# Reading an antibody interface on a Parabacteroides DUF86 protein

A lysine projects from a helix of the target, a DUF86 domain-containing protein from Parabacteroides, and meets acidic side chains from both chains of the starting antibody Fv. Around it lie more charges, neighboring histidines and patches of nonpolar surface. All structures and binding effects here are computed, not measured.

Target sequence: MTPDDMFVLDGVCMKLIFIGESVKTIDKLSEGELFSLYPVIPWKEIMKLRDVIAHHYLKIDVDIVYSTMKEDLPLLQATLLSMKQAILS

Starting Fv: VH: QVQLVESGGGVVRPGRSLRLSCAASGFTFSKYDFNWVRQAPGKGLEWVAYINHDGSQKYYRDSVKGRFTISRDDSKNTLYLQMNSLRTEDTAVYYCARERYSPLVKPGDPEYPPVWGLGTTVTVSS VL: DIVMTQSPLSLSVTPGEPASISCRSSQSLLIFYGKTSLDWYLQKPGHSPQLLIYLASNRASGVPDRFSGSGSGTEYTLKISRVEAEDVGVYYCMQDFAFPDTFGQGTKLEIK

Here is the predicted structure of the unmutated complex.
Amino acid sequence: MTPDDMFVLDGVCMKLIFIGESVKTIDKLSEGELFSLYPVIPWKEIMKLRDVIAHHYLKIDVDIVYSTMKEDLPLLQATLLSMKQAILS
Amino acid sequence: QVQLVESGGGVVRPGRSLRLSCAASGFTFSKYDFNWVRQAPGKGLEWVAYINHDGSQKYYRDSVKGRFTISRDDSKNTLYLQMNSLRTEDTAVYYCARERYSPLVKPGDPEYPPVWGLGTTVTVSS
Amino acid sequence: DIVMTQSPLSLSVTPGEPASISCRSSQSLLIFYGKTSLDWYLQKPGHSPQLLIYLASNRASGVPDRFSGSGSGTEYTLKISRVEAEDVGVYYCMQDFAFPDTFGQGTKLEIK
């Protein structure tokens, strides 16, 4: 793993932590109502992202993080945008 | 050796309270989330409650919400379930269980799998 | 809540023969990371539940290789290639994709 790879991993992990904390806050404020409208999204697992990264950083599989970034985050981003648009309309 | 041991079960009348304890050893308690799962006599398994590693998130099945409280004391490596206003329907063996790690951790890691306790029996009868 | 439906609910098997248990979820259990949030447990008579298979297809430590799990989406299968006397008990599938966690009804396996 190169220094540049470590820098990218740190950046992605910080974004995943922020997303996880934001989802936890949304869950508390909405009492789960918003998540029930998007049942395909693994909200439970997303909320755990922050805890895994904060406590188990050295055990994280870099390939899984990379796959998550490429394959799963676009769906989450599209869903969050859809939720935002629904709230604004 | 990873181990969870429940205690505090017993026979009580409806409307009374009990506190279950789950003593943990062999792993770093503060890293993990926990669940309580129960099993009524002759019935299947039923999830009861969840608490995350720092206690900031707690979830309950609807039938116990407002009556049961899950908590943890990391200084004692102990998980608790405070059960108030007990009903006959709460009669069950209660298990504590250590939650699995995230799939972001390689599946072969020895700390990944969940761990279950031996169970403690709660009987609510008049 | 996610409903987990097992079939059969009871199984009587001659030692040495295969067994198969199905589990269906009322919605997809696919989480991020290409993983599926479906576990299989065995509860032997008089014991607490023990994990057999996690994330649909991974054998837990110490579980014999005659146990295998497969499936994705909403359909899952636990297979035992050669049933032994020690395999007696009740098998449960469980999802922890969403709160509340839910279990199938259980499949009681007996030896013929």
């Amino acid at each position: 793993m190169t220094p540049d790879d470590m820098f990218v991993l740190d950046g992605v992990c910080m974004k995943l932590i922020f997303i996880g904390e934001s989802v936890k806050t949304i869950d508390k404020l909405s009492e789960g109502e918003l998540f029930s409208l998007y049942p395909v999204i693994p909200w439970k697992e997303i909320m755990k992202l922050r805890d895994v990264i904060a406590h188990h950083y050295l055990k994280i599989d870099v390939d899984i993080v990379y796959s998550t970034m490429k394959e799963d985050l676009p769906l989450l981003q599209a869903t969050l945008l859809s939720m935002k648009q629904a709230i604004l309309s | 050796q990873v181990q969870l041991v429940e205690s505090g079960g017993g026979v009580v009348r409806p409307g009374r309270s009990l506190r279950l304890s789950c003593a943990a050893s062999g792993f770093t308690f503060s890293k993990y989330d926990f669940n309580w799962v129960r099993q009524a006599p002759g019935k299947g398994l039923e999830w009861v409650a969840y608490i995350n590693h720092d206690g900031s998130q707690k979830y309950y099945r609807d039938s116990v919400k407002g009556r049961f409280t899950i908590s943890r004391d990391d200084s004692k490596n102990t998980l608790y379930l405070q059960m108030n206003s007990l009903r006959t329907e709460d009669t069950a063996v209660y298990y504590c269980a250590r939650e699995r790690y995230s799939p972001l951790v390689k599946p072969g890691d020895p700390e990944y799998p969940p761990v279950w306790g031996l169970g403690t029996t709660v009987t609510v009868s008049s | 809540d996610i409903v987990m439906t097992q079939s059969p609910l009871s199984l009587s098997v001659t030692p040495g023969e295969p067994a198969s248990i199905s589990c269906r979820s009322s919605q997809s259990l696919l989480i991020f990371y290409g993983k599926t949030s479906l576990d299989w447990y065995l509860q032997k008579p008089g014991h607490s539940p023990q994990l057999l298979i996690y994330l649909a297809s991974n054998r837990a430590s110490g579980v014999p290789d005659r146990f295998s799990g497969s499936g994705s989406g909403t359909e899952y299968t636990l297979k035992i290639s050669r049933v032994e006397a020690e395999d007696v008990g009740v098998y449960y599938c469980m999802q922890d994709f969403a709160f509340p966690d839910t279990f199938g009804q259980g499949t009681k396996l007996e030896i013929k």

HC and LC mark the antibody's heavy and light chains, and numbering runs sequentially along each chain. Each variant is compared with the parent sequence, meaning the best design so far.

## 1. HC Asn52Glu

What does a longer, acidic side chain do in CDR-H2?

Prediction: HC Asn52Glu is expected to leave binding about the same and is not kept. The asparagine only grazes target Asp51, whereas glutamate forms a salt bridge with target Lys24. However, HC Lys31 loses its packing on target His56, and HC Tyr50 on target Lys48, which may offset the new bridge.

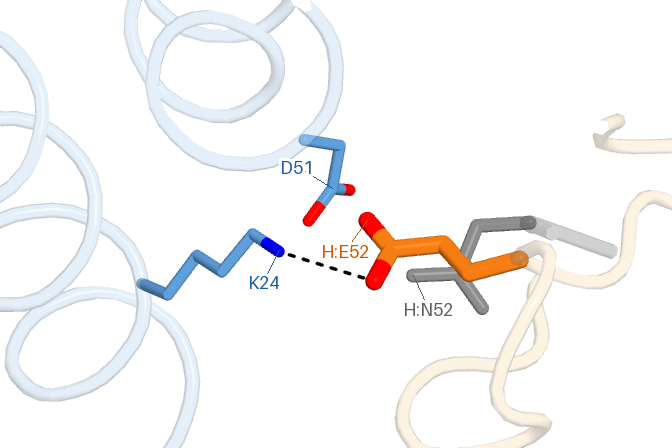
HC Asn52Glu is shown near target Lys24 and Asp51, with the old side chain gray, the new one orange and target residues blue. These views use one predicted model apiece and draw its polar contacts as dashes; the description keeps to bonds found in a majority of the models.

## 2. LC Phe32Glu + LC Tyr33Thr

How does CDR-L1 fare with smaller, polar residues replacing adjacent aromatics?

Prediction: The pair is predicted to weaken binding, so the parent sequence stands. LC Phe32 rests against target Pro42, Ile46, Asp72 and Leu76, and LC Tyr33 against target Glu45, Ile64 and Thr68. The variant cannot be placed reliably, leaving its contacts unknown. Glutamate plausibly suits this nonpolar and acidic patch poorly, but neither substitution is tested alone.

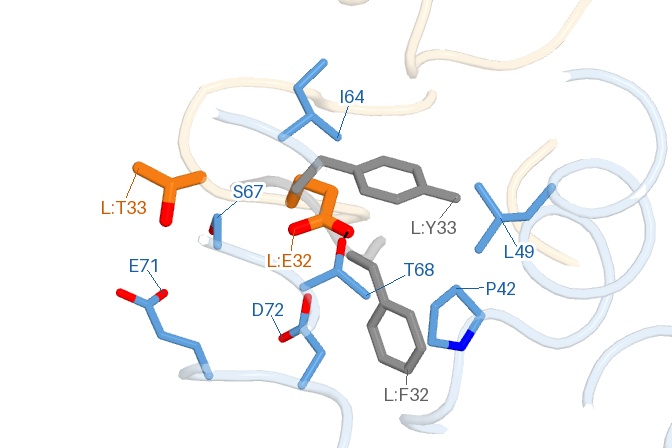
LC Phe32Glu + LC Tyr33Thr is shown with target residues including Pro42, Ile64, Thr68 and Asp72.

## 3. HC Pro103Asp + HC Glu111Asp

What follows from placing aspartate at both CDR-H3 positions?

Prediction: Computed binding hardly moves, and neither substitution is retained. Proline brushes target Glu45 and Ile64, while its replacement puts a negative charge near that glutamate. HC Asp111, though shorter, preserves the salt bridge to target Lys59. New packing of HC Leu104 on target Ile64 may balance any repulsion.

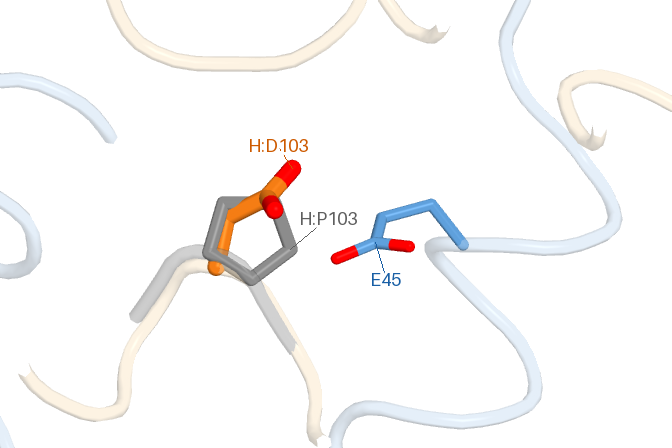
HC Pro103Asp appears beside target Glu45.

## 4. LC Phe97Trp

Does a larger ring in CDR-L3 matter?

Prediction: LC Phe97Trp makes little difference to modelled binding and is set aside. Tryptophan extends the contact from target Pro42 to Val40 and Ile41, but LC Gln27 loses its hydrogen bond to the target Pro39 backbone. The effects may cancel.

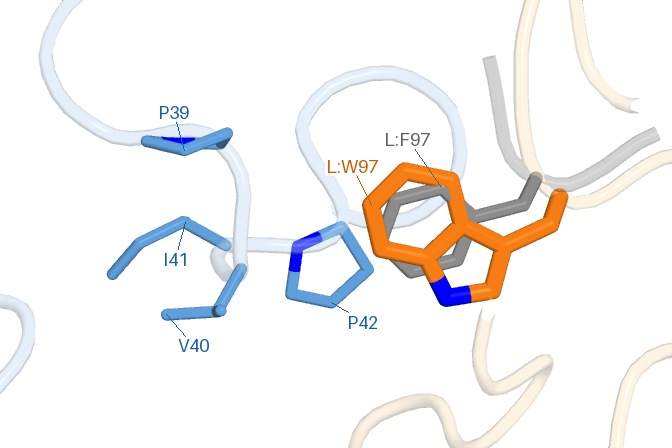
LC Phe97Trp is drawn with target Pro39, Val40, Ile41 and Pro42.

## 5. HC Lys106Arg + LC Asp101Leu

What happens when CDR-H3 swaps one base for another and CDR-L3 gives up an acid?

Prediction: Binding is predicted to stay level, and the parent sequence remains. Arginine keeps the lysine's packing on target Asp61 and adds hydrogen bonds to the target backbone at Leu58 and Lys59, the latter through its own backbone. Leucine trades a salt bridge with target Lys44 for a glancing contact, so one chain may gain what the other loses.

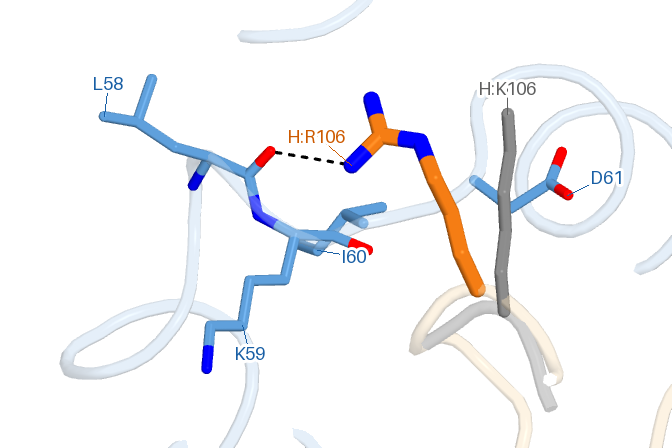
HC Lys106Arg is shown alongside target Leu58, Lys59, Ile60 and Asp61.

## 6. HC His53Pro

How does proline compare with histidine in CDR-H2?

Prediction: HC His53Pro is predicted to strengthen binding and enters the parent sequence. Proline still lies against target Asp51 and His55 but lacks the histidine's hydrogen bonds to them. HC Asn52 now hydrogen-bonds to target Asp51, although acidic HC Asp54 also approaches it. The HC Arg100 salt bridge to target Glu45 and the HC Tyr101 hydrogen bond to target His56 disappear. These contacts do not readily explain the gain; proline may hold the loop in a suitable shape.

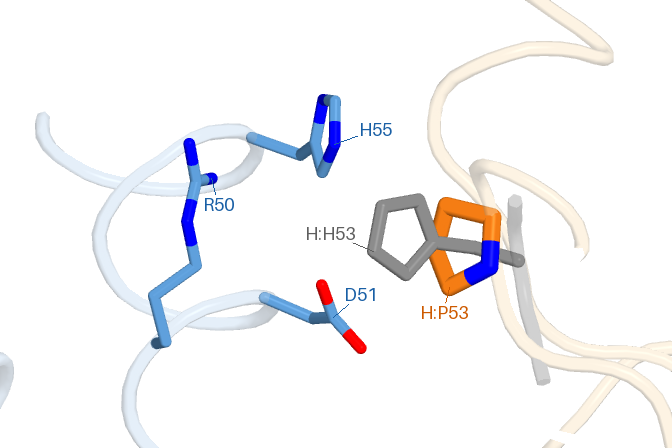
HC His53Pro appears with target Arg50, Asp51 and His55.

## 7. HC Lys106Arg + LC Phe97Asp

What if the CDR-H3 arginine comes with a new acid in CDR-L3?

Prediction: No clear change in binding is expected, and the pair is dropped. Position 106 again gains hydrogen bonds to the target backbone at Leu58 and Lys59. Aspartate only skims target Pro42 and Lys44, giving up the ring's packing on that proline and perhaps offsetting the arginine's contacts.

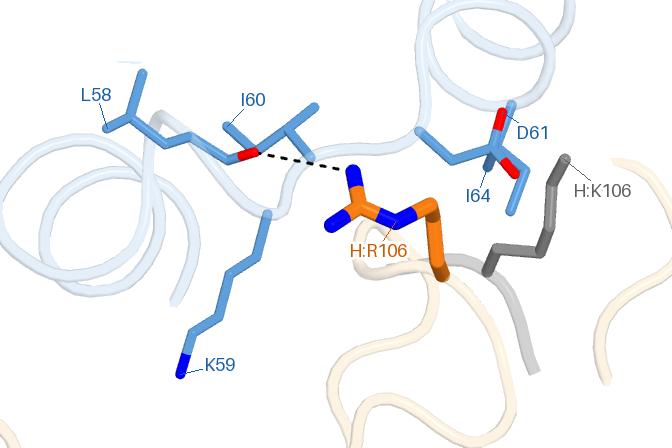
HC Lys106Arg is drawn near target Leu58, Lys59, Asp61 and Ile64.

## 8. HC Leu104Gly + HC Val105Gly

What is the effect of consecutive glycines in the middle of CDR-H3?

Prediction: They are predicted to weaken binding greatly and are rejected. HC Leu104 packs against target Leu49 and Val52 and shares a backbone hydrogen bond with target Asp61, while HC Val105 leans on target Lys59. Afterward, HC Gly104 scarcely reaches target Ile64 and HC Gly105 makes no lasting contact. The Fv shifts, and CDR-H1 loses contacts with target His55 and His56. Lost nonpolar bulk and added flexibility probably both contribute.

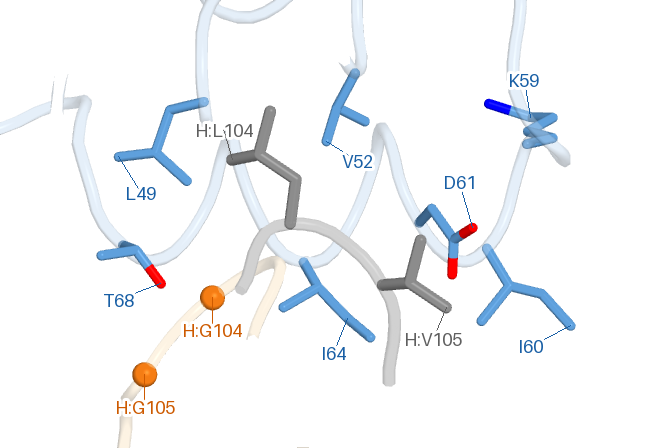
HC Leu104Gly + HC Val105Gly is shown with target residues including Leu49, Val52, Lys59 and Asp61.

## 9. HC Tyr112Phe

Does removing a hydroxyl late in CDR-H3 change anything?

Prediction: HC Tyr112Phe leaves computed binding much as it was and is not adopted. Phenylalanine settles against target His56 and Lys59, which tyrosine only brushes, but this closer fit seems to add little.

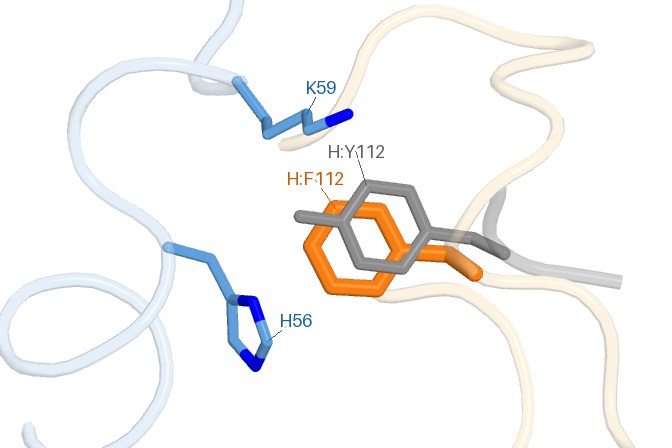
HC Tyr112Phe appears beside target His56 and Lys59.

## 10. HC Tyr112Arg + LC Tyr33Leu

How do arginine in CDR-H3 and leucine in CDR-L1 compare with the tyrosines?

Prediction: The variant roughly matches the parent sequence in predicted binding and does not replace it. Arginine makes no stable contact where tyrosine was already marginal. Leucine preserves packing on target Ile64, Ser67 and Thr68. It loses hydrogen bonds to target Thr68 and the Ile64 and Val65 backbone, but its own backbone bonds to target Asp72. Neither ring appears essential.

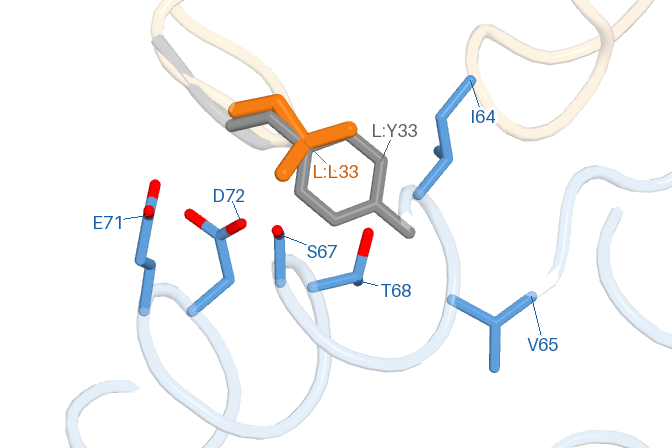
LC Tyr33Leu is drawn with target residues including Ile64, Ser67, Thr68 and Asp72.

## 11. HC Tyr101Leu + LC Phe32Leu

What results when leucine replaces an aromatic in both CDR-H3 and CDR-L1?

Prediction: Together they are predicted to strengthen binding, and both join the parent sequence. HC Leu101 packs against target His56, whereas the tyrosine has no consistent partner. LC Leu32 keeps contact with target Pro42, Ile46 and Asp72 and exchanges target Glu45 for Leu49. Branched nonpolar side chains may fit these surfaces more easily than rigid rings, though the credit cannot be divided.

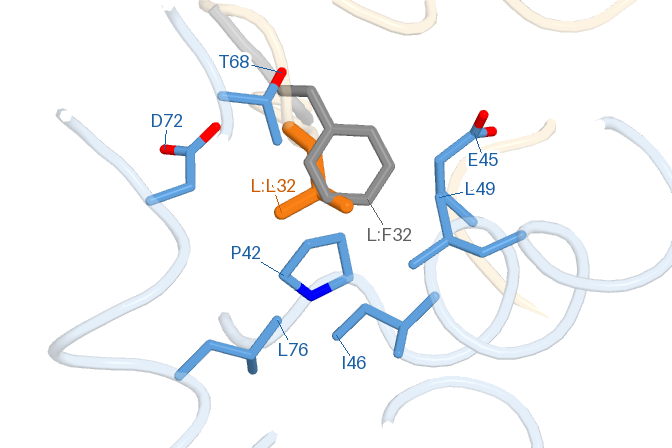
LC Phe32Leu is shown among target Pro42, Glu45, Ile46, Leu49 and Asp72.

## 12. HC Lys31Asp + HC Pro103Val

What does a charge reversal in CDR-H1 do alongside valine in CDR-H3?

Prediction: Modelled binding holds about steady, and neither is carried forward. Aspartate retains the lysine's contacts with target His55 and His56 and adds a hydrogen bond to the former. Valine turns a light touch on target Glu45 into packing and a backbone hydrogen bond. Meanwhile HC Ser102 and LC Tyr33 let go of that glutamate, suggesting that contacts are mostly redistributed.

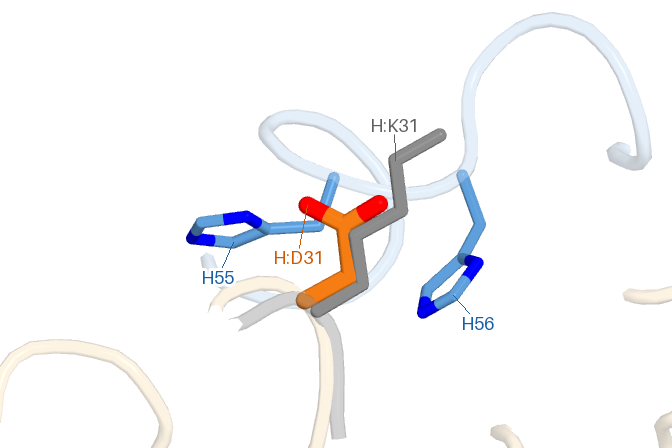
HC Lys31Asp appears with target His55 and His56.

## 13. LC Asp101Tyr

How does an aromatic side chain compare with the acid in CDR-L3?

Prediction: LC Asp101Tyr is expected to have little effect on binding, so the parent sequence stays. A hydrogen bond and packing replace the salt bridge with target Lys44, apparently a fair exchange, since lysine offers a hydrocarbon stem as well as a charge. Elsewhere, positive HC Arg100 nears that lysine, and LC Leu32 loses target Pro42 and Ile46.

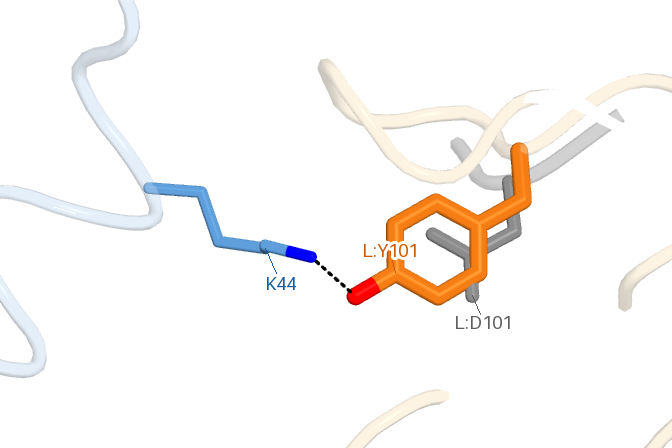
LC Asp101Tyr is drawn beside target Lys44.

## 14. LC Tyr33Gly + LC Asp101Tyr

What happens when the same tyrosine is paired with glycine in CDR-L1?

Prediction: This combination is predicted to strengthen binding and becomes the parent sequence. Glycine gives up packing on target Glu45, Ile64 and Thr68 but keeps the backbone hydrogen bond to target Asp72. HC Leu104 now reaches target Thr68, and LC Tyr101 engages target Lys44 as before. Because LC Asp101Tyr alone is neutral, the comparison points to the glycine, at least in this pairing. Removing the ring may make room for CDR-H3.

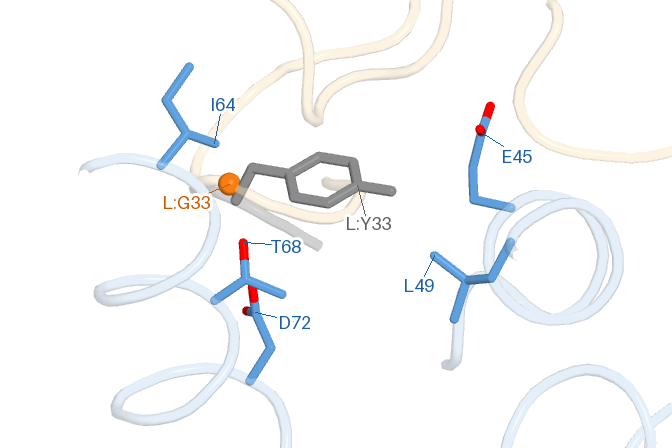
LC Tyr33Gly is shown with target Glu45, Leu49, Ile64, Thr68 and Asp72.

## 15. HC Ser30Arg

What does a long, basic side chain do in CDR-H1?

Prediction: With HC Ser30Arg, computed binding is essentially unchanged, and the substitution is left out. Serine and arginine both merely graze target His55, so the extra length appears to find no partner.

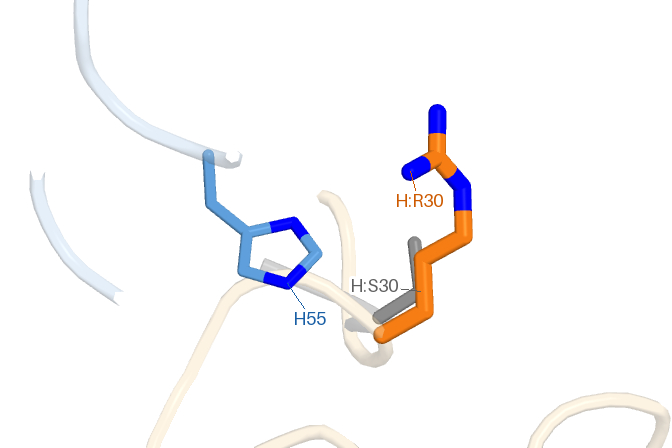
HC Ser30Arg appears near target His55.

## The resulting design

The best design is variant 14, carrying HC His53Pro + HC Tyr101Leu + LC Phe32Leu + LC Tyr33Gly + LC Asp101Tyr. It is predicted to bind far more strongly than the starting Fv, and its interface is modelled with confidence.

Final Fv: VH: QVQLVESGGGVVRPGRSLRLSCAASGFTFSKYDFNWVRQAPGKGLEWVAYINPDGSQKYYRDSVKGRFTISRDDSKNTLYLQMNSLRTEDTAVYYCARERLSPLVKPGDPEYPPVWGLGTTVTVSS VL: DIVMTQSPLSLSVTPGEPASISCRSSQSLLILGGKTSLDWYLQKPGHSPQLLIYLASNRASGVPDRFSGSGSGTEYTLKISRVEAEDVGVYYCMQDFAFPYTFGQGTKLEIK

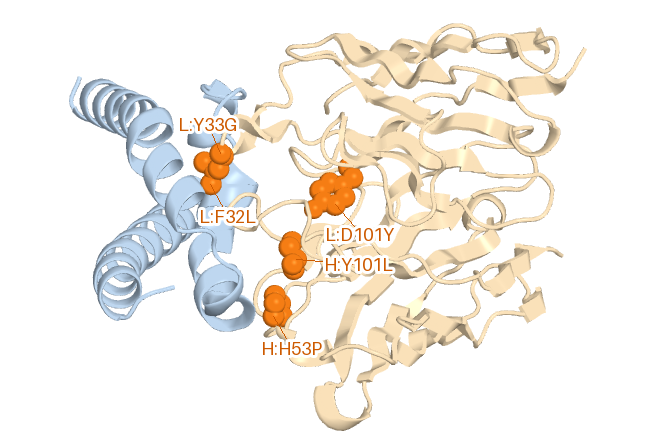
The final complex shows the target in pale blue and the Fv in pale orange, with side chains that differ from the start as orange spheres.

## What this target wants from a binder

The predictions favor nonpolar side chains in the middle of CDR-H3. HC Leu104 rests on target Val65 and Thr68 and bonds to the target Asp61 backbone, while HC Val105 lies along target Lys59. They also favor proline at HC 53 against target Asp51 and His55, and leucines together at HC 101 and LC 32, facing target His56 and Pro42 respectively. At LC 33, glycine suffices for the backbone bond to target Asp72 and is preferred when tyrosine at LC 101 meets target Lys44.

Complementary charges surround this packing. HC Glu99 pairs with target Lys44 and Lys48, HC Asp109 and HC Glu111 with target Lys59, and HC Lys106 with target Asp61, although no variant removes these charges to test them.

The models argue against stripping HC 104 and HC 105 to glycine together, and against the glutamate and threonine pair at LC 32 and LC 33. An added salt bridge or larger ring brings little predicted benefit where neighboring contacts are lost in exchange.